Changes to an antibody Fv against a phenylalanine-tRNA ligase B5 domain

The target is the B5 domain of the phenylalanine-tRNA ligase beta subunit from Deinococcus radiodurans.

Target sequence: EVPQTITTTGEQIRALLGMHIGTAEMRESLTRLGCTVTGDGDSLTVTPPSWRVDMVIWQDLAEEVARLHGFTELPE

Starting antibody Fv, numbered sequentially along each chain: VH: EVKLEESGGGLVQPGRSMKLSCVASGFTISNLQMNWVRQSPEKGLEWIAQIKKSDDGTETYYSDSVKGRFTISRDDSKSSVYLQMKNLRSEDMGIYYCTWFGFKSANWGQGTSVTVSS VL: DVVMTQTPLSLPVSLGDQASISCRSSQSLDDPFALNLLHWYLQKPGQSPKLLIHRVSNRASGVPDRFSGSGSGTDFTLKISRVEAEDLGVYFCSQIGVGSATFGGGTKLELK

Structure prediction before any mutation:
């Protein structure tokens, strides 16, 4: 298995989630999950750890960011 | 119970103004990207405006059909979103919905009817 | 602006029939740098639209498994395997972008 690098932006993730989460918080959350996170400003270049085969596309990253942010703030 | 409830619609003459309100209950909207969408027989569902938070303040977006005439705003202490409509035209007639588009869900209010007539 | 075109405009059915509704976008929704949020809604008479399928193929909470969505690029399909009375109404596809959205014109699912 070879980790794939995923490129996205904070704005893409916020738009998918319909909510504001700061890009710095996104970097912190993904780093806690074992990802390597690079990129400037709102740009995120993310390499998931090799054991996370479920992190393939940018939308997978957005789901993890939302989970760590706390789903209790999301409408059902 | 999660709910969005619009109000403020009714009959208005062309050229006049009207303000719509949307109250959220059962959830917090302060970090959410809130929208207005209208529905008419002629144009169907049409997105109108969005208000969202940024790191340094508030951002708003408008469709070209209403830019310069409509203003979206929010009051988080009242769990409310507003749409100020100025210089109303007959093509603005329709049902106006307050909406939120989330990751796995979407919330729409019941809608409030706007009729533009002499 | 992305234009969403639905067919058919009216789909008469009998209860128990399979139904299929098409949605076509004016631009490919496969762009890896685009938001690519293709959703389906059902609006029953006198009600607001309700989310049915999000991101092409994912059923929203409480939506029966007789509803399925598929597609890629510019062509998307909603299928209902066995139509029930509660499924009647107008179906809309939508494309959600950053700071905007567009909607299909609707497909009315109605009894013959």
């Amino acid at each position: 298995e070879v980790p794939q690098t995923i490129t996205t932006t904070g704005e893409q993730i916020r738009a998918l989630l319909g909510m504001h989460i700061g890009t710095a918080e996104m970097r912190e959350s993904l780093t806690r999950l074992g990802c390597t996170v690079t990129g400037d400003g709102d740009s995120l270049t993310v390499t998931p750890p090799s054991w996370r085969v479920d992190m393939v596309i940018w939308q997978d990253l957005a789901e993890e960011v939302a989970r760590l942010h706390g789903f209790t703030e999301l409408p059902e | 119970e999660v709910k969005l409830e619009e109000s403020g619609g009714g009959l208005v003459q062309p050229g006049r103004s009207m303000k719509l309100s949307c109250v959220a209950s059962g959830f917090t909207i302060s970090n959410l990207q809130m929208n207005w969408v209208r529905q008419s027989p002629e144009k169907g569902l049409e997105w109108i405006a969005q208000i969202k938070k940024s790191d340094d303040g508030t951002e708003t977006y408008y469709s070209d059909s209403v830019k310069g005439r409509f203003t979206i705003s929010r009051d988080d202490s009242k769990s409310s979103v507003y749409l100020q409509m100025k210089n109303l035209r007959s093509e603005d007639m329709g049902i106006y919905y307050c909406t939120w588009f989330g990751f796995k869900s979407a919330n729409w209010g019941q809608g409030t009817s706007v009729t533009v007539s002499s | 602006d992305v234009v969403m075109t639905q067919t058919p405009l009216s789909l008469p059915v009998s209860l128990g029939d399979q139904a299929s509704i098409s949605c076509r976008s004016s631009q490919s929704l496969d762009d890896p740098f685009a938001l690519n949020l293709l959703h389906w809604y059902l609006q029953k008479p006198g009600q607001s639209p309700k989310l049915l399928i999000h991101r092409v193929s994912n059923r929203a909470s409480g939506v029966p498994d007789r509803f399925s969505g598929s597609g890629s690029g510019t062509d998307f399909t909603l299928k209902i395997s066995r139509v029930e009375a509660e499924d009647l109404g107008v179906y809309f596809c939508s494309q959600i972008g950053v700071g905007s959205a567009t909607f299909g014109g609707g497909t009315k699912l109605e009894l013959k």

All structures and binding outcomes described here are computed predictions, and none has been checked by experiment.

1. The first step changes heavy-chain F to W at position 101, in CDR-H3, where F101 only grazes target L17 and G18. Predicted affinity is lower, and the starting sequence remains the working design. W101 makes the same marginal contacts, while light-chain V98 loses its packing against target E11. The larger ring gains nothing at the interface and may disturb the way the loop sits, although the local contacts do not show a cause.

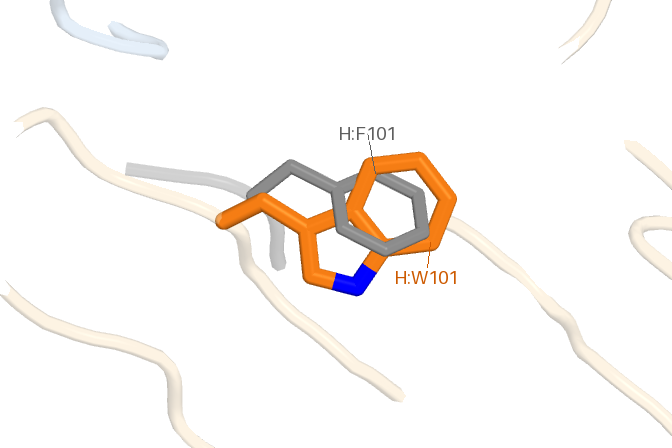
Heavy-chain F to W at position 101, with the old side chain in gray and the new in orange; target residues, blue in these close-ups, are too distant to appear here. Only one of the repeated predictions is pictured each time, with dashes for its possible hydrogen bonds; a bond that most other predictions lack is treated as absent in the text.

2. Light-chain L35, in CDR-L1, rests against target A15 and W58, and this step changes L to I at position 35. Predicted affinity is essentially unchanged, so the working design keeps L35. I35 preserves both contacts and also reaches target Q12. The two side chains are equal in size and similarly nonpolar, and this helical surface seems to accept either branching pattern.

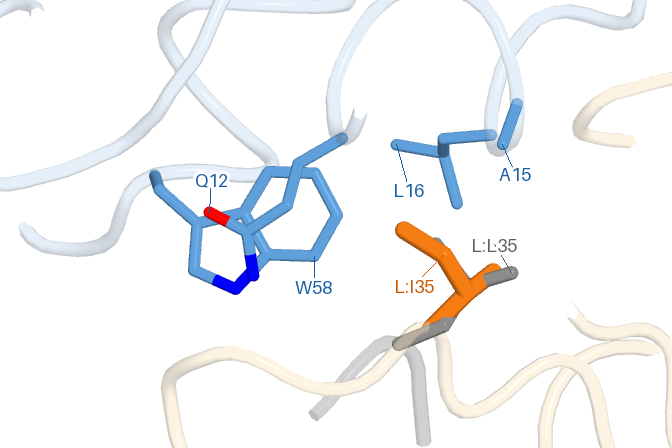
Light-chain L to I at position 35, with target Q12, A15, L16 and W58.

3. In CDR-H1, the change is heavy-chain Q to F at position 33. Q33 lies against target G18, and their backbones share a hydrogen bond. The change is predicted to strengthen binding, and F33 enters the working design. The backbone bond survives, the new residue spreads across target R14, G18, M19 and H20, and neighboring heavy-chain L32 now meets M19. Because glycine has no side chain, G18 probably leaves a shallow surface that a flat ring covers better than a flexible, polar glutamine. That gain apparently outweighs the loss of the bond from the heavy-chain K53 backbone to target H20, and of packing by heavy-chain W100 against target L74 and light-chain V98 against target E11.

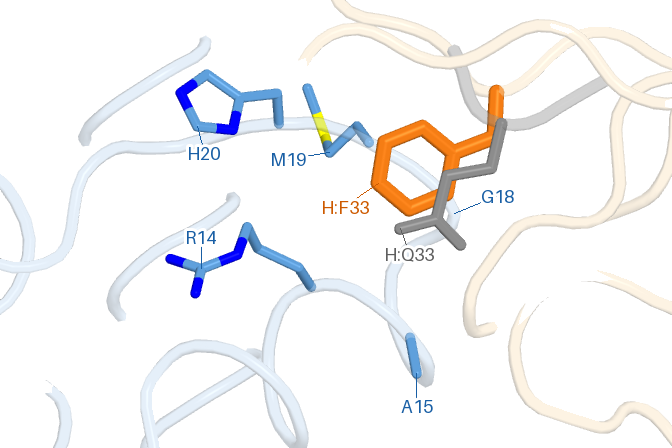
Heavy-chain Q to F at position 33, with target R14, A15, G18, M19 and H20.

4. Heavy-chain G102, in CDR-H3, makes slight contact with target L16 and L17. This step changes G to L at position 102. Predicted affinity is far lower, and G102 stays. The variant cannot be placed reliably on the target, so its contacts are unknown. Although the nearby target leucines look like natural partners, there may be no room for a side chain here, or the loop may need a backbone conformation that only glycine adopts easily.

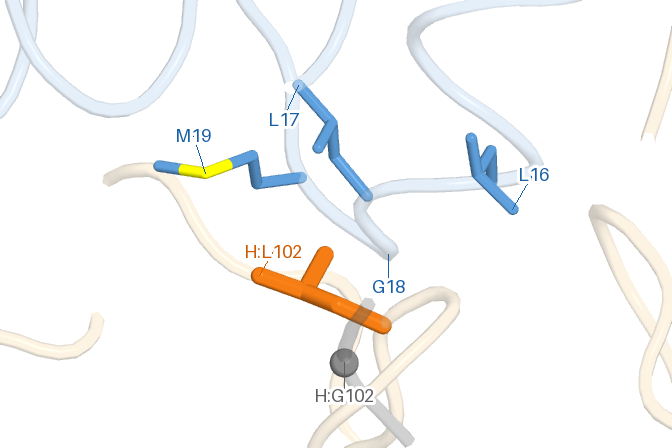
Heavy-chain G to L at position 102, overlaid on the earlier design's pose, with target L16, L17, G18 and M19.

5. The next change is heavy-chain K to Q at position 53, in CDR-H2, where K53 now only brushes target H20. The variant is predicted to bind better and becomes the working design. Q53 is just as loosely associated with H20, and heavy-chain K52 loses its salt bridge to target E11, so the contacts do not explain the gain. Removing a positive charge from this part of the loop may be favorable, but that is conjecture.

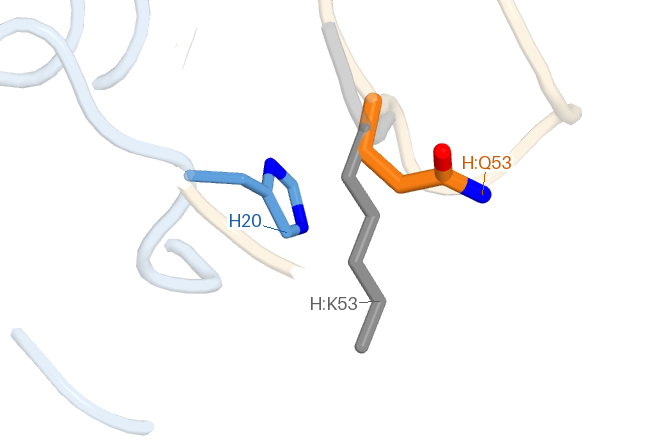
Heavy-chain K to Q at position 53, with target H20.

6. Light-chain P32, in CDR-L1, forms a hydrogen bond through its backbone to target W58. Changing P to S at position 32 is predicted to be harmless but brings no gain, and P32 is retained. The backbone of S32 bonds to target Q12 instead. One polar contact seems to replace another at little cost, and the rigidity of proline appears dispensable.

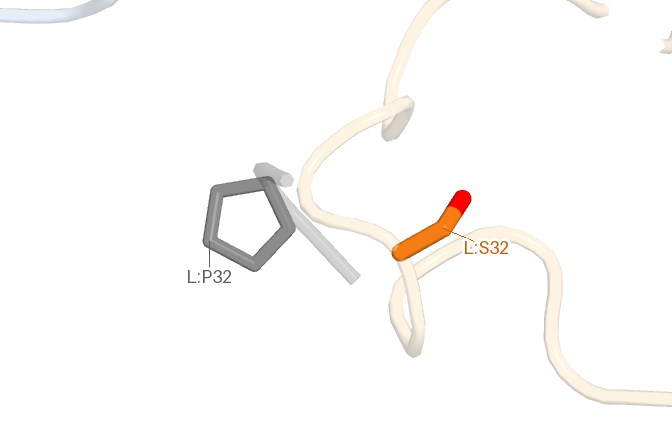
Light-chain P to S at position 32, with the old binder overlaid on the new pose and no target residue near enough to draw.

7. This step combines heavy-chain N to D at position 31, heavy-chain F to L at position 103 and light-chain F to L at position 33. In CDR-H1, N31 hydrogen-bonds to the backbone of target H20 and to target H69. In CDR-H3, F103 sits against target L16, L17 and E63, and in CDR-L1, the backbone of F33 bonds to target Q12. Predicted binding is about the same, and none of the changes is kept. D31 retains only the backbone-to-backbone bond with H20, while both leucines reproduce the contacts of the rings they replace. Unless opposing effects cancel, neither site requires an aromatic ring, and the side-chain bonds of N31 add little.

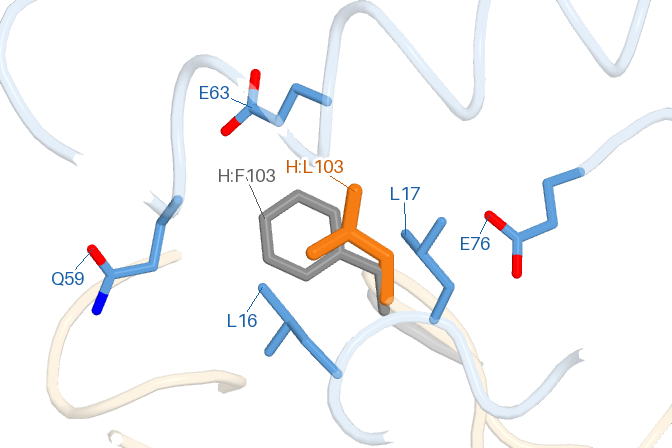
Heavy-chain F to L at position 103, with target L16, L17, Q59, E63 and E76.

8. Three adjacent heavy-chain residues in CDR-H1 change together: N to L at position 31, L to Y at position 32 and F to E at position 33. N31 bonds to target H20 and H69, L32 leans on target M19, and F33 covers target R14, G18, M19 and H20 while bonding to the G18 backbone. The combination is predicted to be very harmful, and the working design stands. No dependable bound structure emerges. A plausible cause is that glutamate puts a charge where the ring lay against the target, but tyrosine could also crowd M19, and the effects of the three changes cannot be separated.

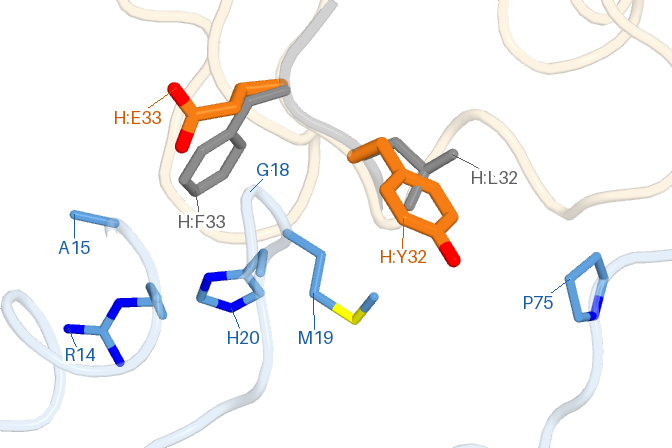
Heavy-chain F to E at position 33 and L to Y at position 32, overlaid on the earlier design's pose, with target R14, A15, G18, M19, H20 and P75.

9. Heavy-chain T28, in CDR-H1, has no persistent contact with the target. With T to S at position 28, predicted affinity hardly moves, and T28 remains. S28 likewise finds no lasting partner, and light-chain L37 loses its contact with target L16. Removing a methyl group from a residue outside the contact surface would be expected to matter little.

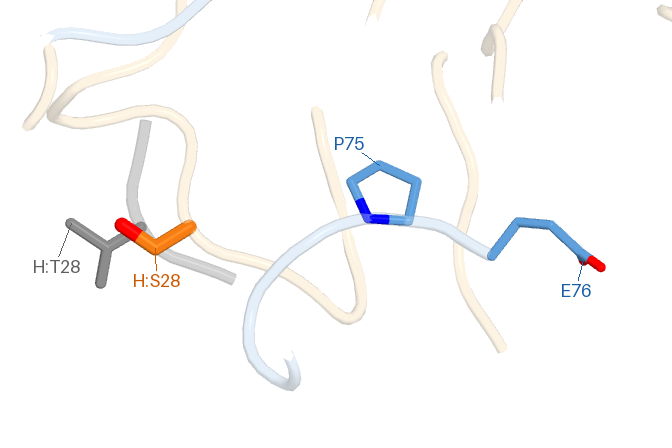
Heavy-chain T to S at position 28, with target P75 and E76.

10. Back in CDR-L1, the change is light-chain P to F at position 32, where the proline backbone bonds to target W58. The variant is predicted to bind about as well as the working design and is not adopted. F32 loses that bond and only skims target Q12. The ring apparently finds no surface to cover, and the bond to W58 seems to contribute little.

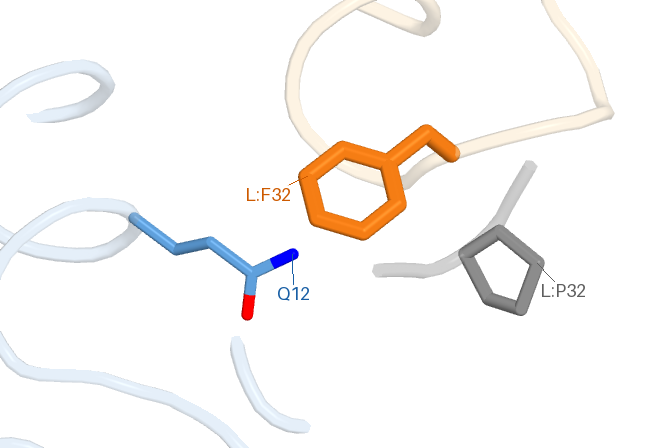
Light-chain P to F at position 32, with the old binder overlaid on the new pose, beside target Q12.

11. This step changes heavy-chain F to N at position 27, a CDR-H1 site with no consistent target contact in the working design. The predicted effect on binding is neutral, so F27 is kept. N27 lightly contacts target F71 and T72. Meanwhile, heavy-chain W100 settles against target E73, and the backbones of heavy-chain F103 and K104 form hydrogen bonds to the same residue. These additions may reflect a shift in the target's terminal loop, and they show that extra contacts need not raise predicted affinity.

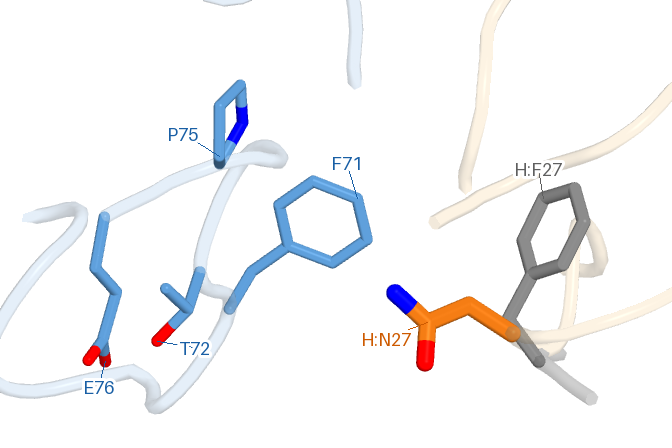
Heavy-chain F to N at position 27, with target F71, T72, P75 and E76.

12. Heavy-chain F to V at position 33 is joined by two light-chain changes in CDR-L1, L to Y at position 35 and L to I at position 37. Heavy-chain F33 spans target R14, G18, M19 and H20 and bonds to the G18 backbone. Light-chain L35 here contacts target A15 and L16, and light-chain L37 also meets L16. Together the changes are predicted to weaken binding greatly, and all are discarded. The modelled complex is too uncertain to assign contacts. Valine may be too short to replace the ring, and tyrosine may be too bulky beside the target helix, but no single change can be blamed.

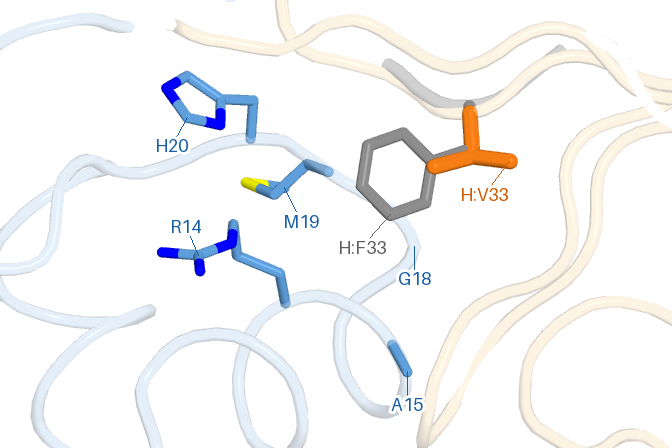
Heavy-chain F to V at position 33, overlaid on the earlier design's pose, with target R14, A15, G18, M19 and H20.

13. This step makes three heavy-chain changes: Q to S at position 53, S to G at position 54 and F to M at position 103. Q53 and S54, in CDR-H2, are at the edge of contact with target H20, while F103, in CDR-H3, presses against target L16, L17 and E63. Predicted affinity is higher, and all three pass into the working design. S53 and G54 remain peripheral. M103 keeps the old contacts, reaches target Q59 and forms a backbone-to-backbone hydrogen bond with L16, while heavy-chain K104 gains packing against E63. The bond from heavy-chain D55 to H20 is lost, as is the contact of light-chain L37 with L16. Flexible methionine may let CDR-H3 sit closer to the target, although the smaller CDR-H2 residues could also account for the gain.

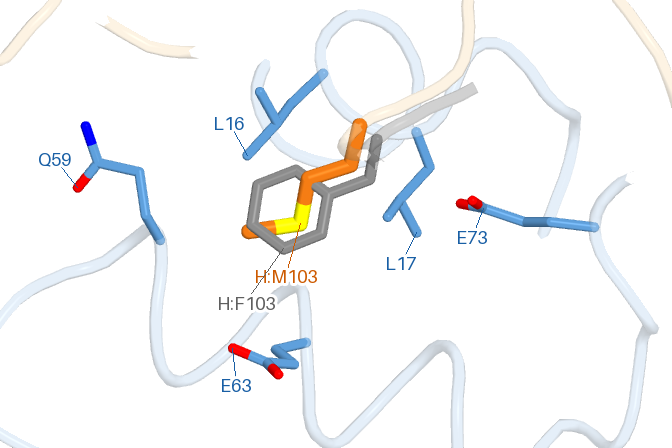
Heavy-chain F to M at position 103, with target L16, L17, Q59, E63 and E73.

14. Heavy-chain S to L at position 105 accompanies light-chain P to K at position 32 and light-chain F to M at position 33. In CDR-H3, S105 hydrogen-bonds to target E73. In CDR-L1, the P32 backbone bonds to target Q12 and W58, and F33 grazes target T7 and Q12. Predicted affinity stays level, and the working design is unchanged. L105 trades the polar bond for nonpolar contact with target L74, K32 only brushes W58, and the M33 backbone bonds to Q12. The gains and losses may balance, or each may simply be small.

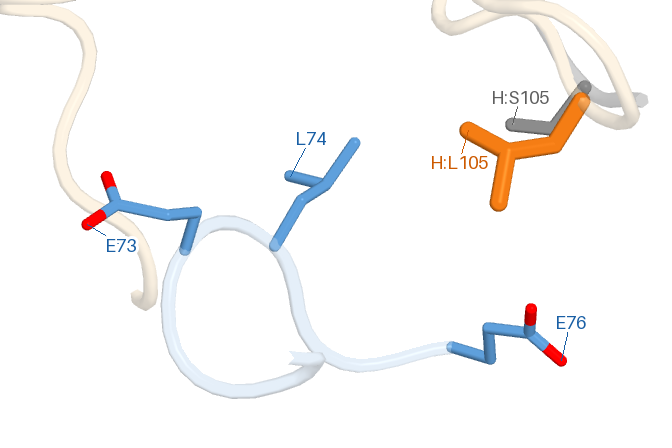
Heavy-chain S to L at position 105, with target E73, L74 and E76.

15. Light-chain F to L at position 33 is now made alone, replacing a CDR-L1 residue in slight contact with target T7 and Q12. The change is predicted to be neither helpful nor harmful and is not carried forward. The L33 backbone bonds to Q12, and light-chain L37 regains contact with target L16. Phenylalanine, methionine and leucine have each made this backbone bond, which suggests that the choice among these side chains matters little.

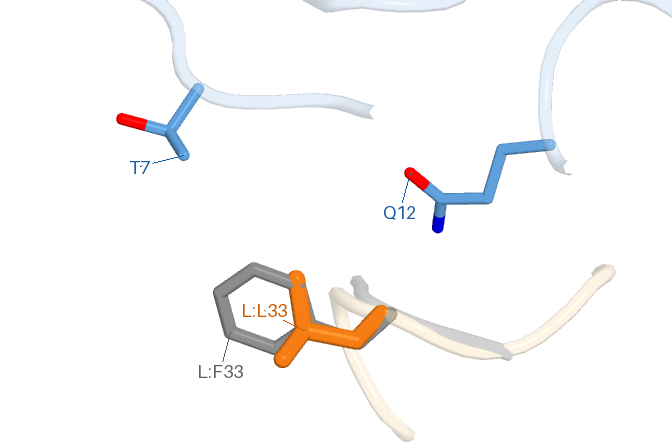
Light-chain F to L at position 33, with target T7 and Q12.

The best design is the one from step 13, which has a confidently modelled interface and is predicted to bind far better than the start. It differs from the start only by heavy-chain changes: Q to F at position 33, K to S at position 53, S to G at position 54 and F to M at position 103.

Final sequence: VH: EVKLEESGGGLVQPGRSMKLSCVASGFTISNLFMNWVRQSPEKGLEWIAQIKSGDDGTETYYSDSVKGRFTISRDDSKSSVYLQMKNLRSEDMGIYYCTWFGMKSANWGQGTSVTVSS VL: DVVMTQTPLSLPVSLGDQASISCRSSQSLDDPFALNLLHWYLQKPGQSPKLLIHRVSNRASGVPDRFSGSGSGTDFTLKISRVEAEDLGVYFCSQIGVGSATFGGGTKLELK

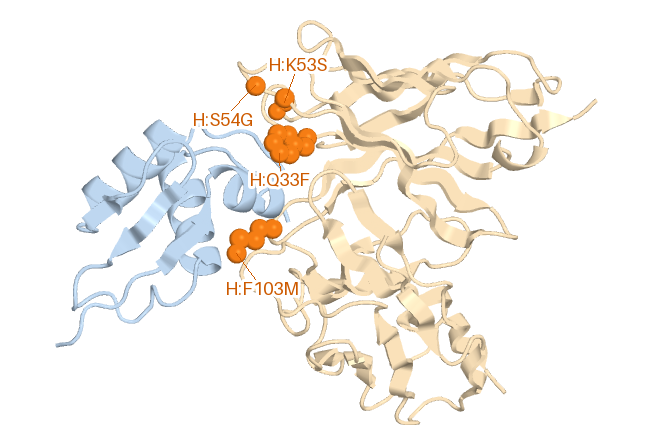
The whole final complex, with the target in pale blue, the binder in pale orange and the side chains that differ from the start as orange spheres.

The predictions favor a binder that grips target L16 through H20 with backbone hydrogen bonds and surrounds those bonds with nonpolar side chains. Heavy-chain N31 bonds to the backbone of H20, heavy-chain F33 and W100 to that of G18, and heavy-chain M103 to that of L16. The clearest preference is for an aromatic ring at heavy-chain position 33, lying over target G18, with heavy-chain L32 beside it on target M19. Heavy-chain position 103 suits a nonpolar side chain against target L16 and L17, next to a salt bridge from heavy-chain K104 to target E63. Methionine appears there in the best design, though it is never tested alone. At heavy-chain position 53, neutral polar residues are favored over lysine.

Around this core, the predictions are more permissive. Light-chain position 35 takes leucine or isoleucine against target A15 and W58, and the changes tried at light-chain positions 32 and 33 and heavy-chain positions 27, 28 and 105, some only in combination, make little difference. The predictions disfavor added bulk at heavy-chain positions 101 and 102, above all leucine in place of G102, and they strongly disfavor both combinations that remove the ring from heavy-chain position 33.